# Substitutions in a minibinder against a MIP18 family-like domain

The target is a MIP18 family-like domain-containing protein.

Target sequence: MNTSKNDEKPDAREGIVHSSIPPEEVARLSDDIISALKTVYDPEIPADIFELGLIYKVDIEDDRMVKIMMTLTAPGCPVAGEMPGWVENAVGSVEGVSGVQVEMTFDPPWTPDRMSEEAQVSIGWY

Starting binder sequence: MRLPELVVEALERVFPGEPEVVERLAREVLERARREGRIEAAINELRNFLASSEPFADRKPENYERAKELLRELEAAR

This is the structural model for those sequences.
């Protein structure tokens, strides 16, 4: 059982994780990170990567490092190498973020049904 | 609503929205940014949008140009 520097009790991987970041600040960070992600557009579909469902996971660590797991609409897209940089720049500019790590994954593969209804309308996908 | 969220609302209208809606939201962004004096996040958001969406600019050229103009206005207000 490892010590929990930020917890009142040892343990507890089963249920309760204390964050050293106050809950209101986590909520603000989450909102601002989502806003930042909505500024980044996909190179193939004219909608932002958050509404397209390309973001699989966002974790805000206790040290305010933000870890993002995301995908692309197509693995062979020529600008795929630029996308992590755009995401790092957008999220890294959020006040209070100490760093950004972007992990690209293609498992599960993205499908169009992950798009929000708003994204489907904005691109004419009915 | 905080300024970054208002910027995103304006950007969400660039491709699906009518020019008058984009114009109204862009003016509101600028007015709010001038009043609050904290605009760097808004500038970064617009730069990200313009860079990543440039391949689609011809789909709504008037709206895309309005977003570019908003960036210039924000930079001047800094």
């Amino acid at each position: 059982m490892n010590t929990s520097k930020n917890d009142e009790k040892p343990d507890a991987r089963e249920g309760i994780v204390h964050s050293s970041i106050p809950p209101e600040e986590v909520a603000r960070l989450s909102d601002d990170i989502i806003s930042a992600l909505k500024t980044v557009y996909d190179p193939e579909i004219p909608a932002d990567i958050f509404e397209l469902g390309l973001i699989y996971k966002v974790d805000i660590e206790d040290d305010r490092m933000v870890k993002i797991m995301m995908t692309l609409t197509a693995p062979g897209c020529p600008v795929a190498g630029e996308m992590p940089g755009w995401v790092e720049n957008a999220v890294g500019s959020v006040e209070g973020v100490s760093g950004v790590q972007v992990e690209m994954t293609f498992d599960p593969p993205w499908t169009p049904d992950r798009m929000s209804e708003e994204a489907q309308v904005s691109i004419g996908w009915y | 609503m905080r300024l970054p969220e208002l910027v995103v609302e304006a950007l969400e209208r660039v491709f699906p929205g009518e020019p008058e809606v984009v114009e109204r939201l862009a003016r509101e962004v600028l007015e709010r940014a001038r009043r609050e004096g904290r605009i760097e996040a808004a500038i970064n958001e617009l730069r990200n949008f313009l860079a990543s969406s440039e391949p689609f600019a011809d789909r709504k050229p008037e709206n895309y140009e309005r977003a570019k103009e908003l960036l210039r206005e924000l930079e001047a207000a800094r």

All structures and effects described here are computed predictions, and none has been tested by experiment.

1. For F15→W with R59→S, the predicted binding verdict is strongly unfavorable. In the starting design, our first reference, the binder's loop residue F15 rests against target Y41, and R59 in helix 3 against target P46. The variant has no reliably modelled complex. Either the bulkier ring or the shortened side chain could be responsible.

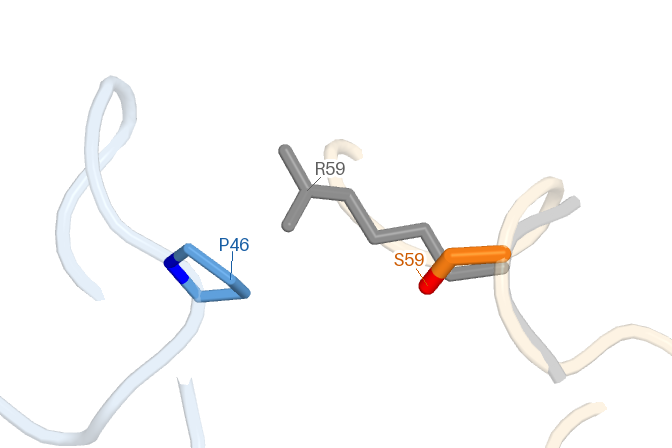
R59→S near target P46, overlaid on the reference pose, with the old side chain gray, the new one orange and the target blue. In every panel, a dashed line is a polar contact in that particular model; the text counts only contacts that most of the models share.

2. Introduce F49→K, and predicted binding declines sharply. Binder F49, in helix 3, lies against target Y41 and forms a backbone-to-backbone hydrogen bond with target T39. With lysine, no dependable binding pose emerges. A flexible, charged chain is probably a poor replacement for a ring beside Y41.

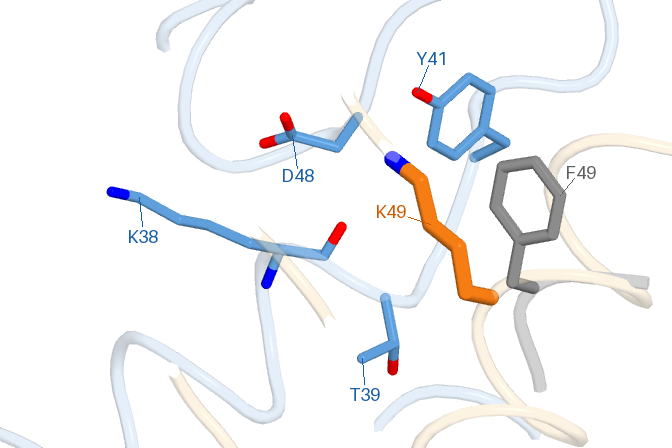
F49→K overlaid on the reference pose, with target K38, T39, Y41 and D48.

3. After V8→S and F56→M, the binder is predicted to bind much more loosely. Its V8, in helix 1, meets target S35 and K38, while F56, in helix 3, covers the target loop from P43 to P46. The variant cannot be placed with confidence. Both substitutions could weaken nonpolar packing, but their effects cannot be separated.

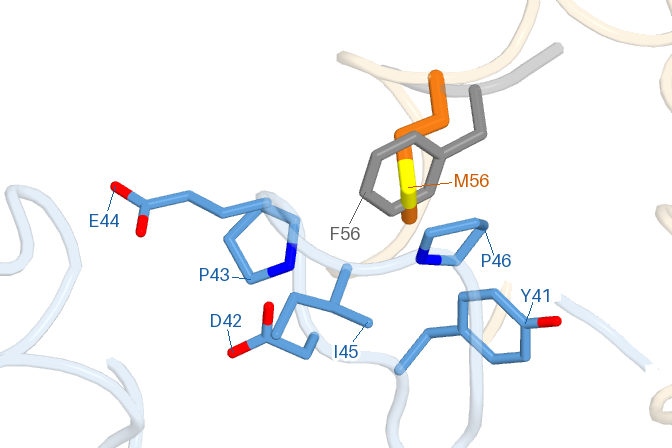
F56→M beside target residues Y41 through P46.

4. Together, N44→L and S52→H in helix 3 are predicted to strongly disfavor binding. Binder N44 hydrogen-bonds to target N89 and S93. Binder S52 nestles against target V40, Y41 and W86 and hydrogen-bonds to the Y41 backbone. The variant's pose is uncertain. Leucine cannot make side-chain hydrogen bonds and histidine may be too large, so either could be at fault.

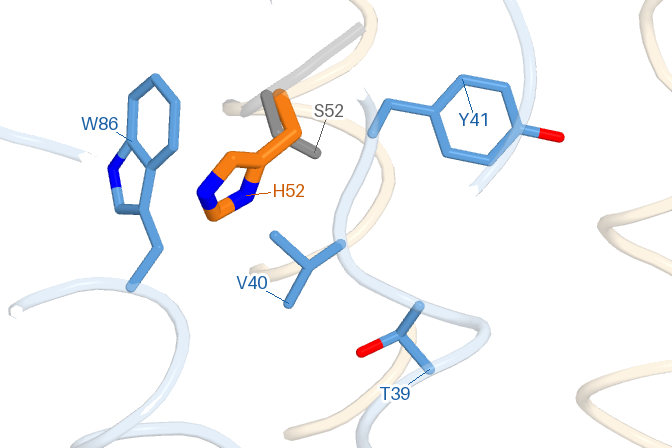
S52→H overlaid on the reference pose, with target T39, V40, Y41 and W86.

5. In short, the prediction for S52→E is much worse. Changing this serine alone is enough to leave no credible pose. Glutamate presumably brings too much length, as well as a charge, into the space beside target V40, Y41 and W86. The starting design remains the reference.

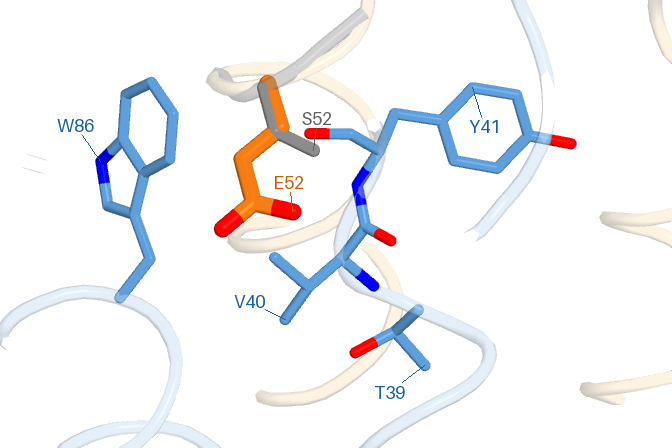
S52→E overlaid on the reference pose, with target T39, V40, Y41 and W86.

6. For E12→R with F15→V, the predicted verdict is favorable. Binder E12, in helix 1, sits near the like charges of target D48 and E51. Arginine instead forms salt bridges with target E51 and E118, although it approaches the target's positive K38. Binder V15 only grazes target Y41 and P46, and the binder's N44 and N48 lose their hydrogen bonds to target N89. Charge reversal is a plausible source of the gain, but it is not tested alone. This variant becomes the reference.

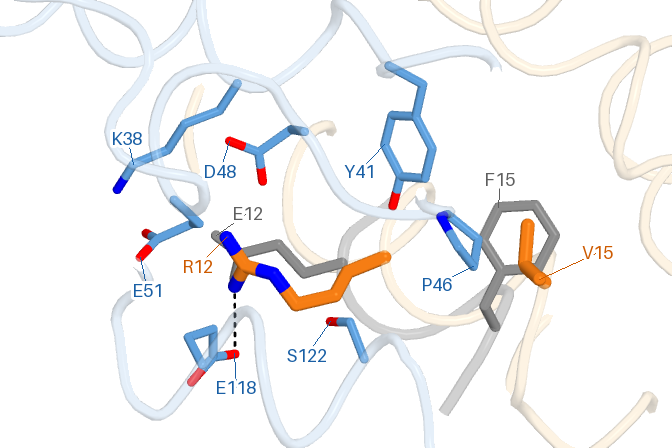
E12→R and F15→V with target K38, Y41, P46, D48, E51, E118 and S122.

7. Introduce E45→L, and predicted binding improves greatly. In helix 3 of the binder, glutamate lies against target T39, whereas leucine contacts both A36 and T39. The methyl groups of these helical residues probably suit a hydrocarbon better than a carboxylate, which is costly to shield from water. Binder R2 also comes up against target R28, despite their like charges. L45 is carried forward.

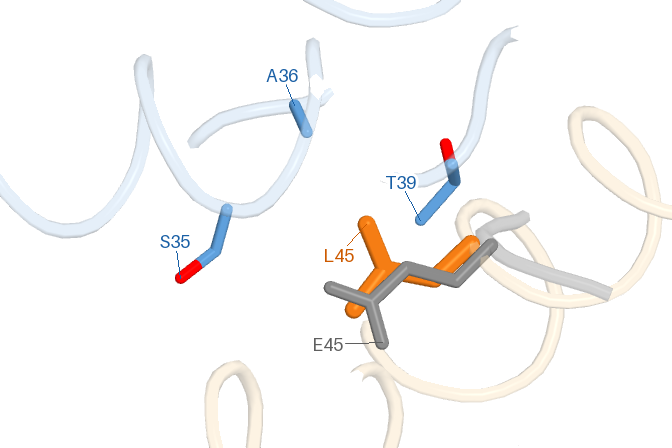
E45→L beside target S35, A36 and T39.

8. After F56→Y, the binder is predicted to bind more tightly. Phenylalanine contacts target Y41 and P43 through P46. Tyrosine packs against Y41, D42, P43 and P46 and adds hydrogen bonds to the backbone of D42 through I45. Its hydroxyl appears to satisfy polar groups in this loop while the ring preserves packing. Although binder L11 loses its packing against target T39, this variant becomes the reference.

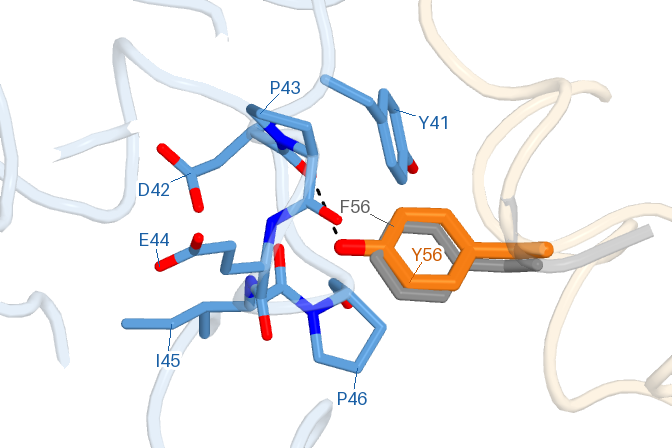
F56→Y beside target residues Y41 through P46.

9. P16→E, in a binder loop, is predicted to strongly disfavor binding. Proline makes no consistent target contact, and glutamate gains a hydrogen bond to target S122. However, binder F49 and S52 both lose their hydrogen bonds to the target's T39 backbone. Proline may restrain the loop in a way that helps position the rest of the interface.

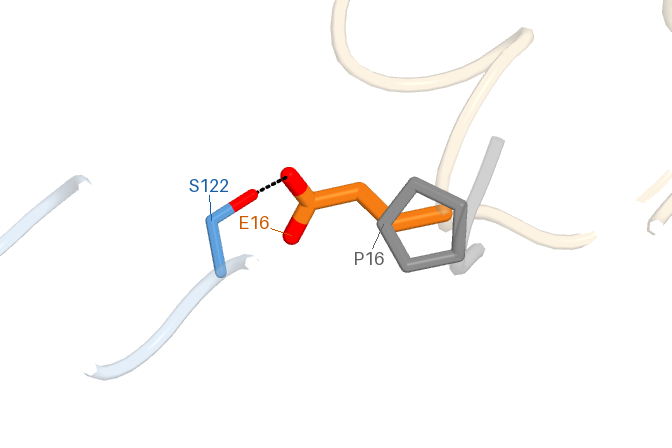
P16→E beside target S122.

10. In a word, the prediction for V15→L is neutral. The longer side chain turns a glancing contact with target Y41 into real packing, and binder L11 regains target T39. Meanwhile, binder Y56 loses its packing against Y41, so the gains and losses may cancel. The reference keeps V15.

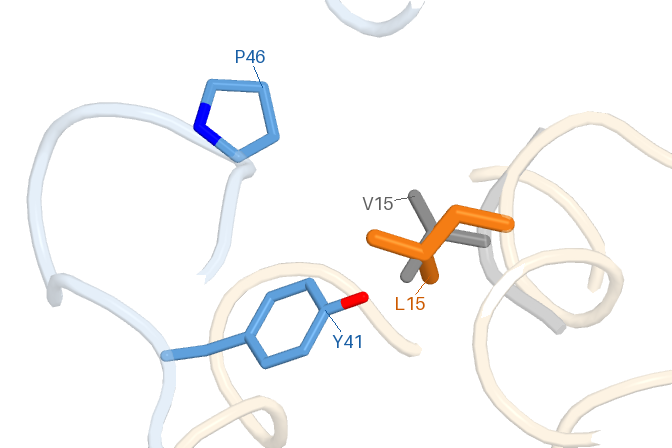
V15→L beside target Y41 and P46.

11. For V15→L with I39→V, the predicted verdict is neutral. Binder L15 again reaches target Y41, while binder Y56 loses packing against both Y41 and P43. The binder's position 39, in helix 3, has no lasting target contact with either side chain. Neither substitution is kept.

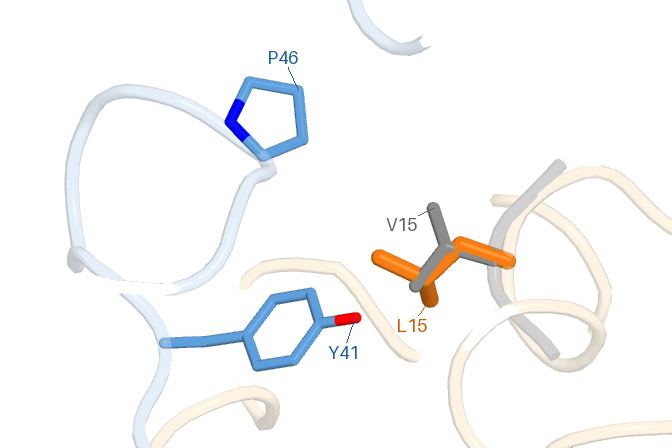
V15→L beside target Y41 and P46, in the variant that also carries I39→V.

12. Introduce S53→T, and predicted binding falls steeply. Both side chains contact target Y41 from helix 3, but with threonine, binder F49 and S52 lose their hydrogen bonds to the target's T39 backbone. The extra methyl group may nudge the helix out of position. New contacts, including a salt bridge from binder R38 to target E95, evidently do not compensate.

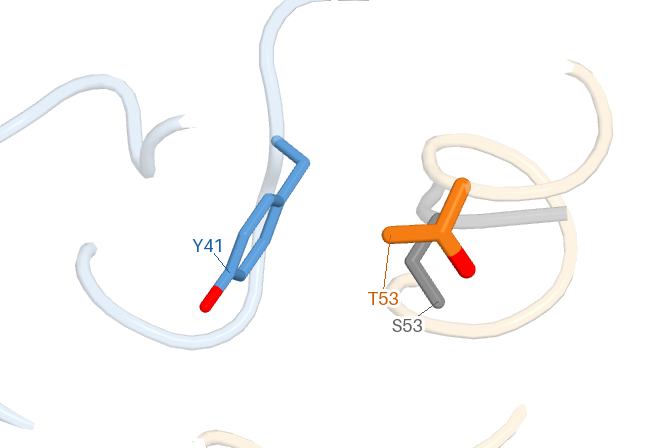
S53→T beside target Y41.

13. After I39→V alone, the binder is expected to bind about as before. Neither residue steadily touches the target, which fits the small consequence of removing one carbon here. The reference keeps I39.

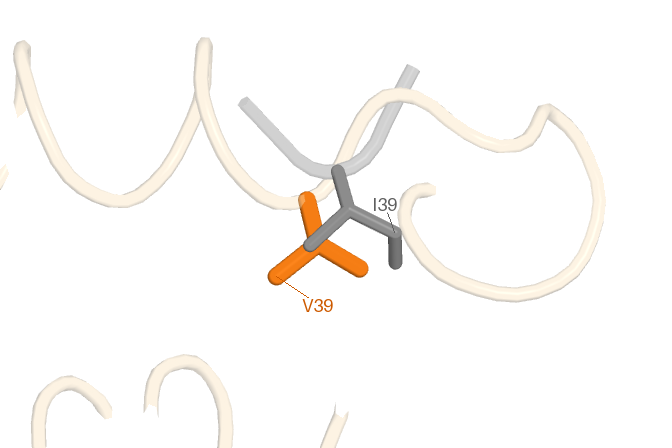
I39→V, with no target residue close enough to be drawn.

14. Together, V7→I and S53→T are predicted to disfavor binding. Binder V7, in helix 1, has no regular target contact, and isoleucine just brushes target T39. Binder T53 still meets target Y41, but binder F49 loses its backbone bond to T39 and binder N48 its packing against target A90. The decline is smaller than with S53→T alone, so I7 may offset some of it, but neither substitution is kept.

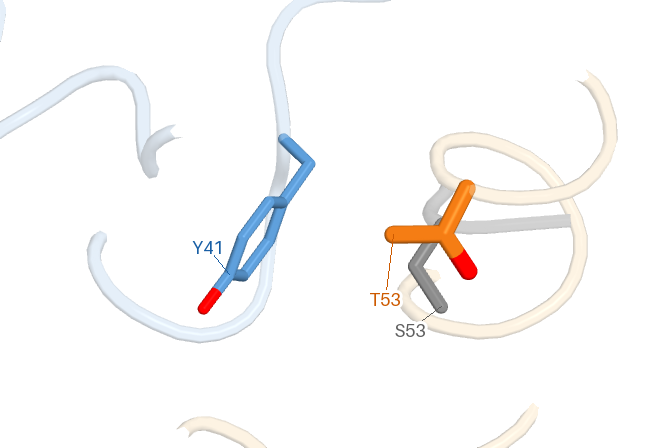
S53→T beside target Y41, in the variant that also carries V7→I.

15. In short, the prediction for S52→K is much worse. In the reference, this serine hydrogen-bonds to the backbone of target T39 and Y41 while fitting against V40, Y41 and W86. Lysine, like glutamate, leaves no trustworthy pose. Since opposite charges fare alike, the sign of the charge seems less important than size or the loss of the hydroxyl.

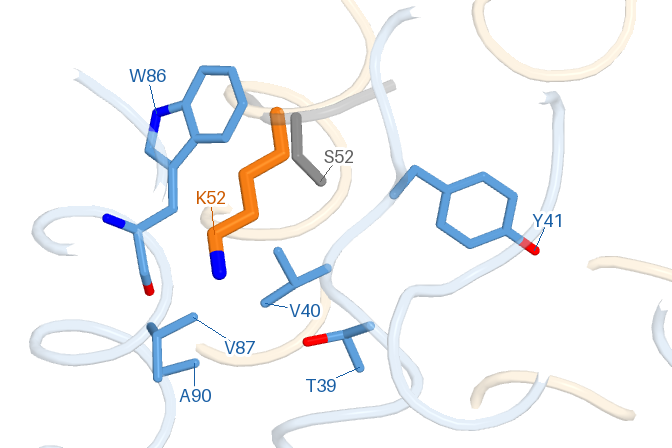
S52→K overlaid on the reference pose, with target T39, V40, Y41, W86, V87 and A90.

16. For L11→F, the predicted verdict is strongly unfavorable. Binder L11, in helix 1, lightly touches target T39 and Y41, whereas phenylalanine presses against T39. Binder A51 gains contact with target W86 and binder R38 pairs with target E95, but binder F49 and S52 lose their hydrogen bonds to the T39 backbone. The larger ring may wedge that part of the interface apart.

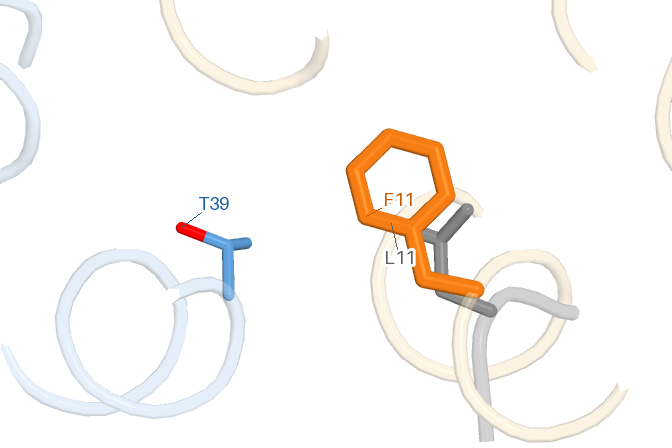
L11→F beside target T39.

17. Introduce S52→F, and predicted binding drops markedly. The ring packs against target T39, V40 and W86, but it gives up the Y41 contact and both of serine's hydrogen bonds. Binder F49 also loses its backbone bond to T39. With charged and nonpolar replacements all faring poorly, the site appears to need a small hydrogen-bonding residue.

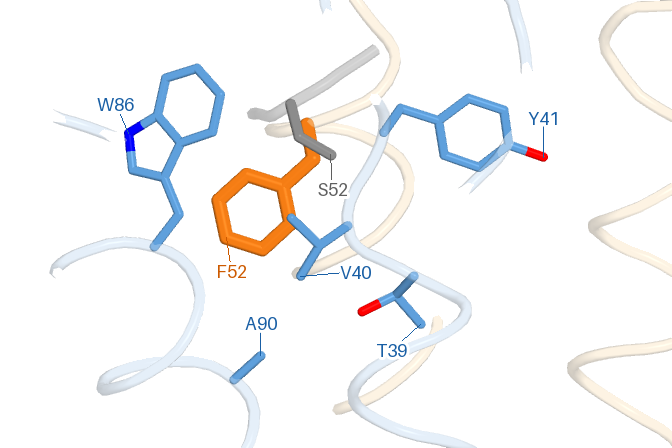
S52→F beside target T39, V40, Y41, W86 and A90.

The best design overall is variant 8, which carries E12→R, F15→V, E45→L and F56→Y and is predicted to bind far better than the starting design.

Final binder sequence: MRLPELVVEALRRVVPGEPEVVERLAREVLERARREGRIEAAINLLRNFLASSEPYADRKPENYERAKELLRELEAAR

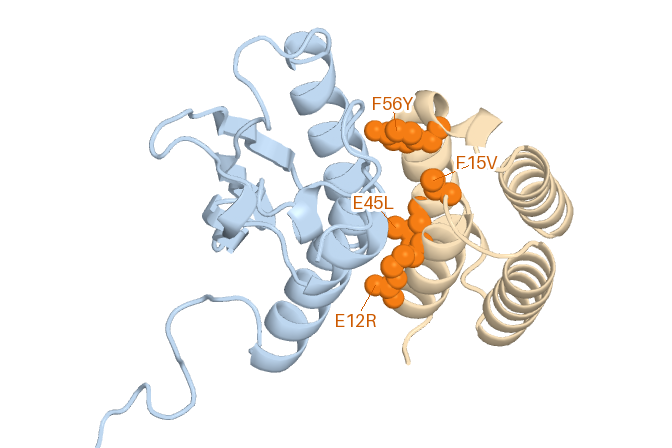
The final complex, with the target pale blue, the binder pale orange and the side chains that differ from the start shown as orange spheres.

The predictions favor a binder whose helix 3 fits closely along the target from A36 to P46. On the binder, they favor nonpolar leucine at 45 against target A36 and T39, phenylalanine at 49 beside target Y41, small serines at 52 and 53, and tyrosine at 56 to bond with the target's loop backbone. In helix 1, V8 supplies packing and R12 pairs with target E118, although neither contribution is isolated. Binder position 15 accepts valine or leucine, and position 39 isoleucine or valine.

The predictions argue against extra bulk at binder positions 11, 52 and 53, lysine at 49, and glutamate at 16 or 45. Above all, they favor preserving the hydrogen bonds from binder F49 and S52 to the target's T39 backbone. Several variants gain new contacts while losing one or both of these bonds, and each is predicted to bind more weakly.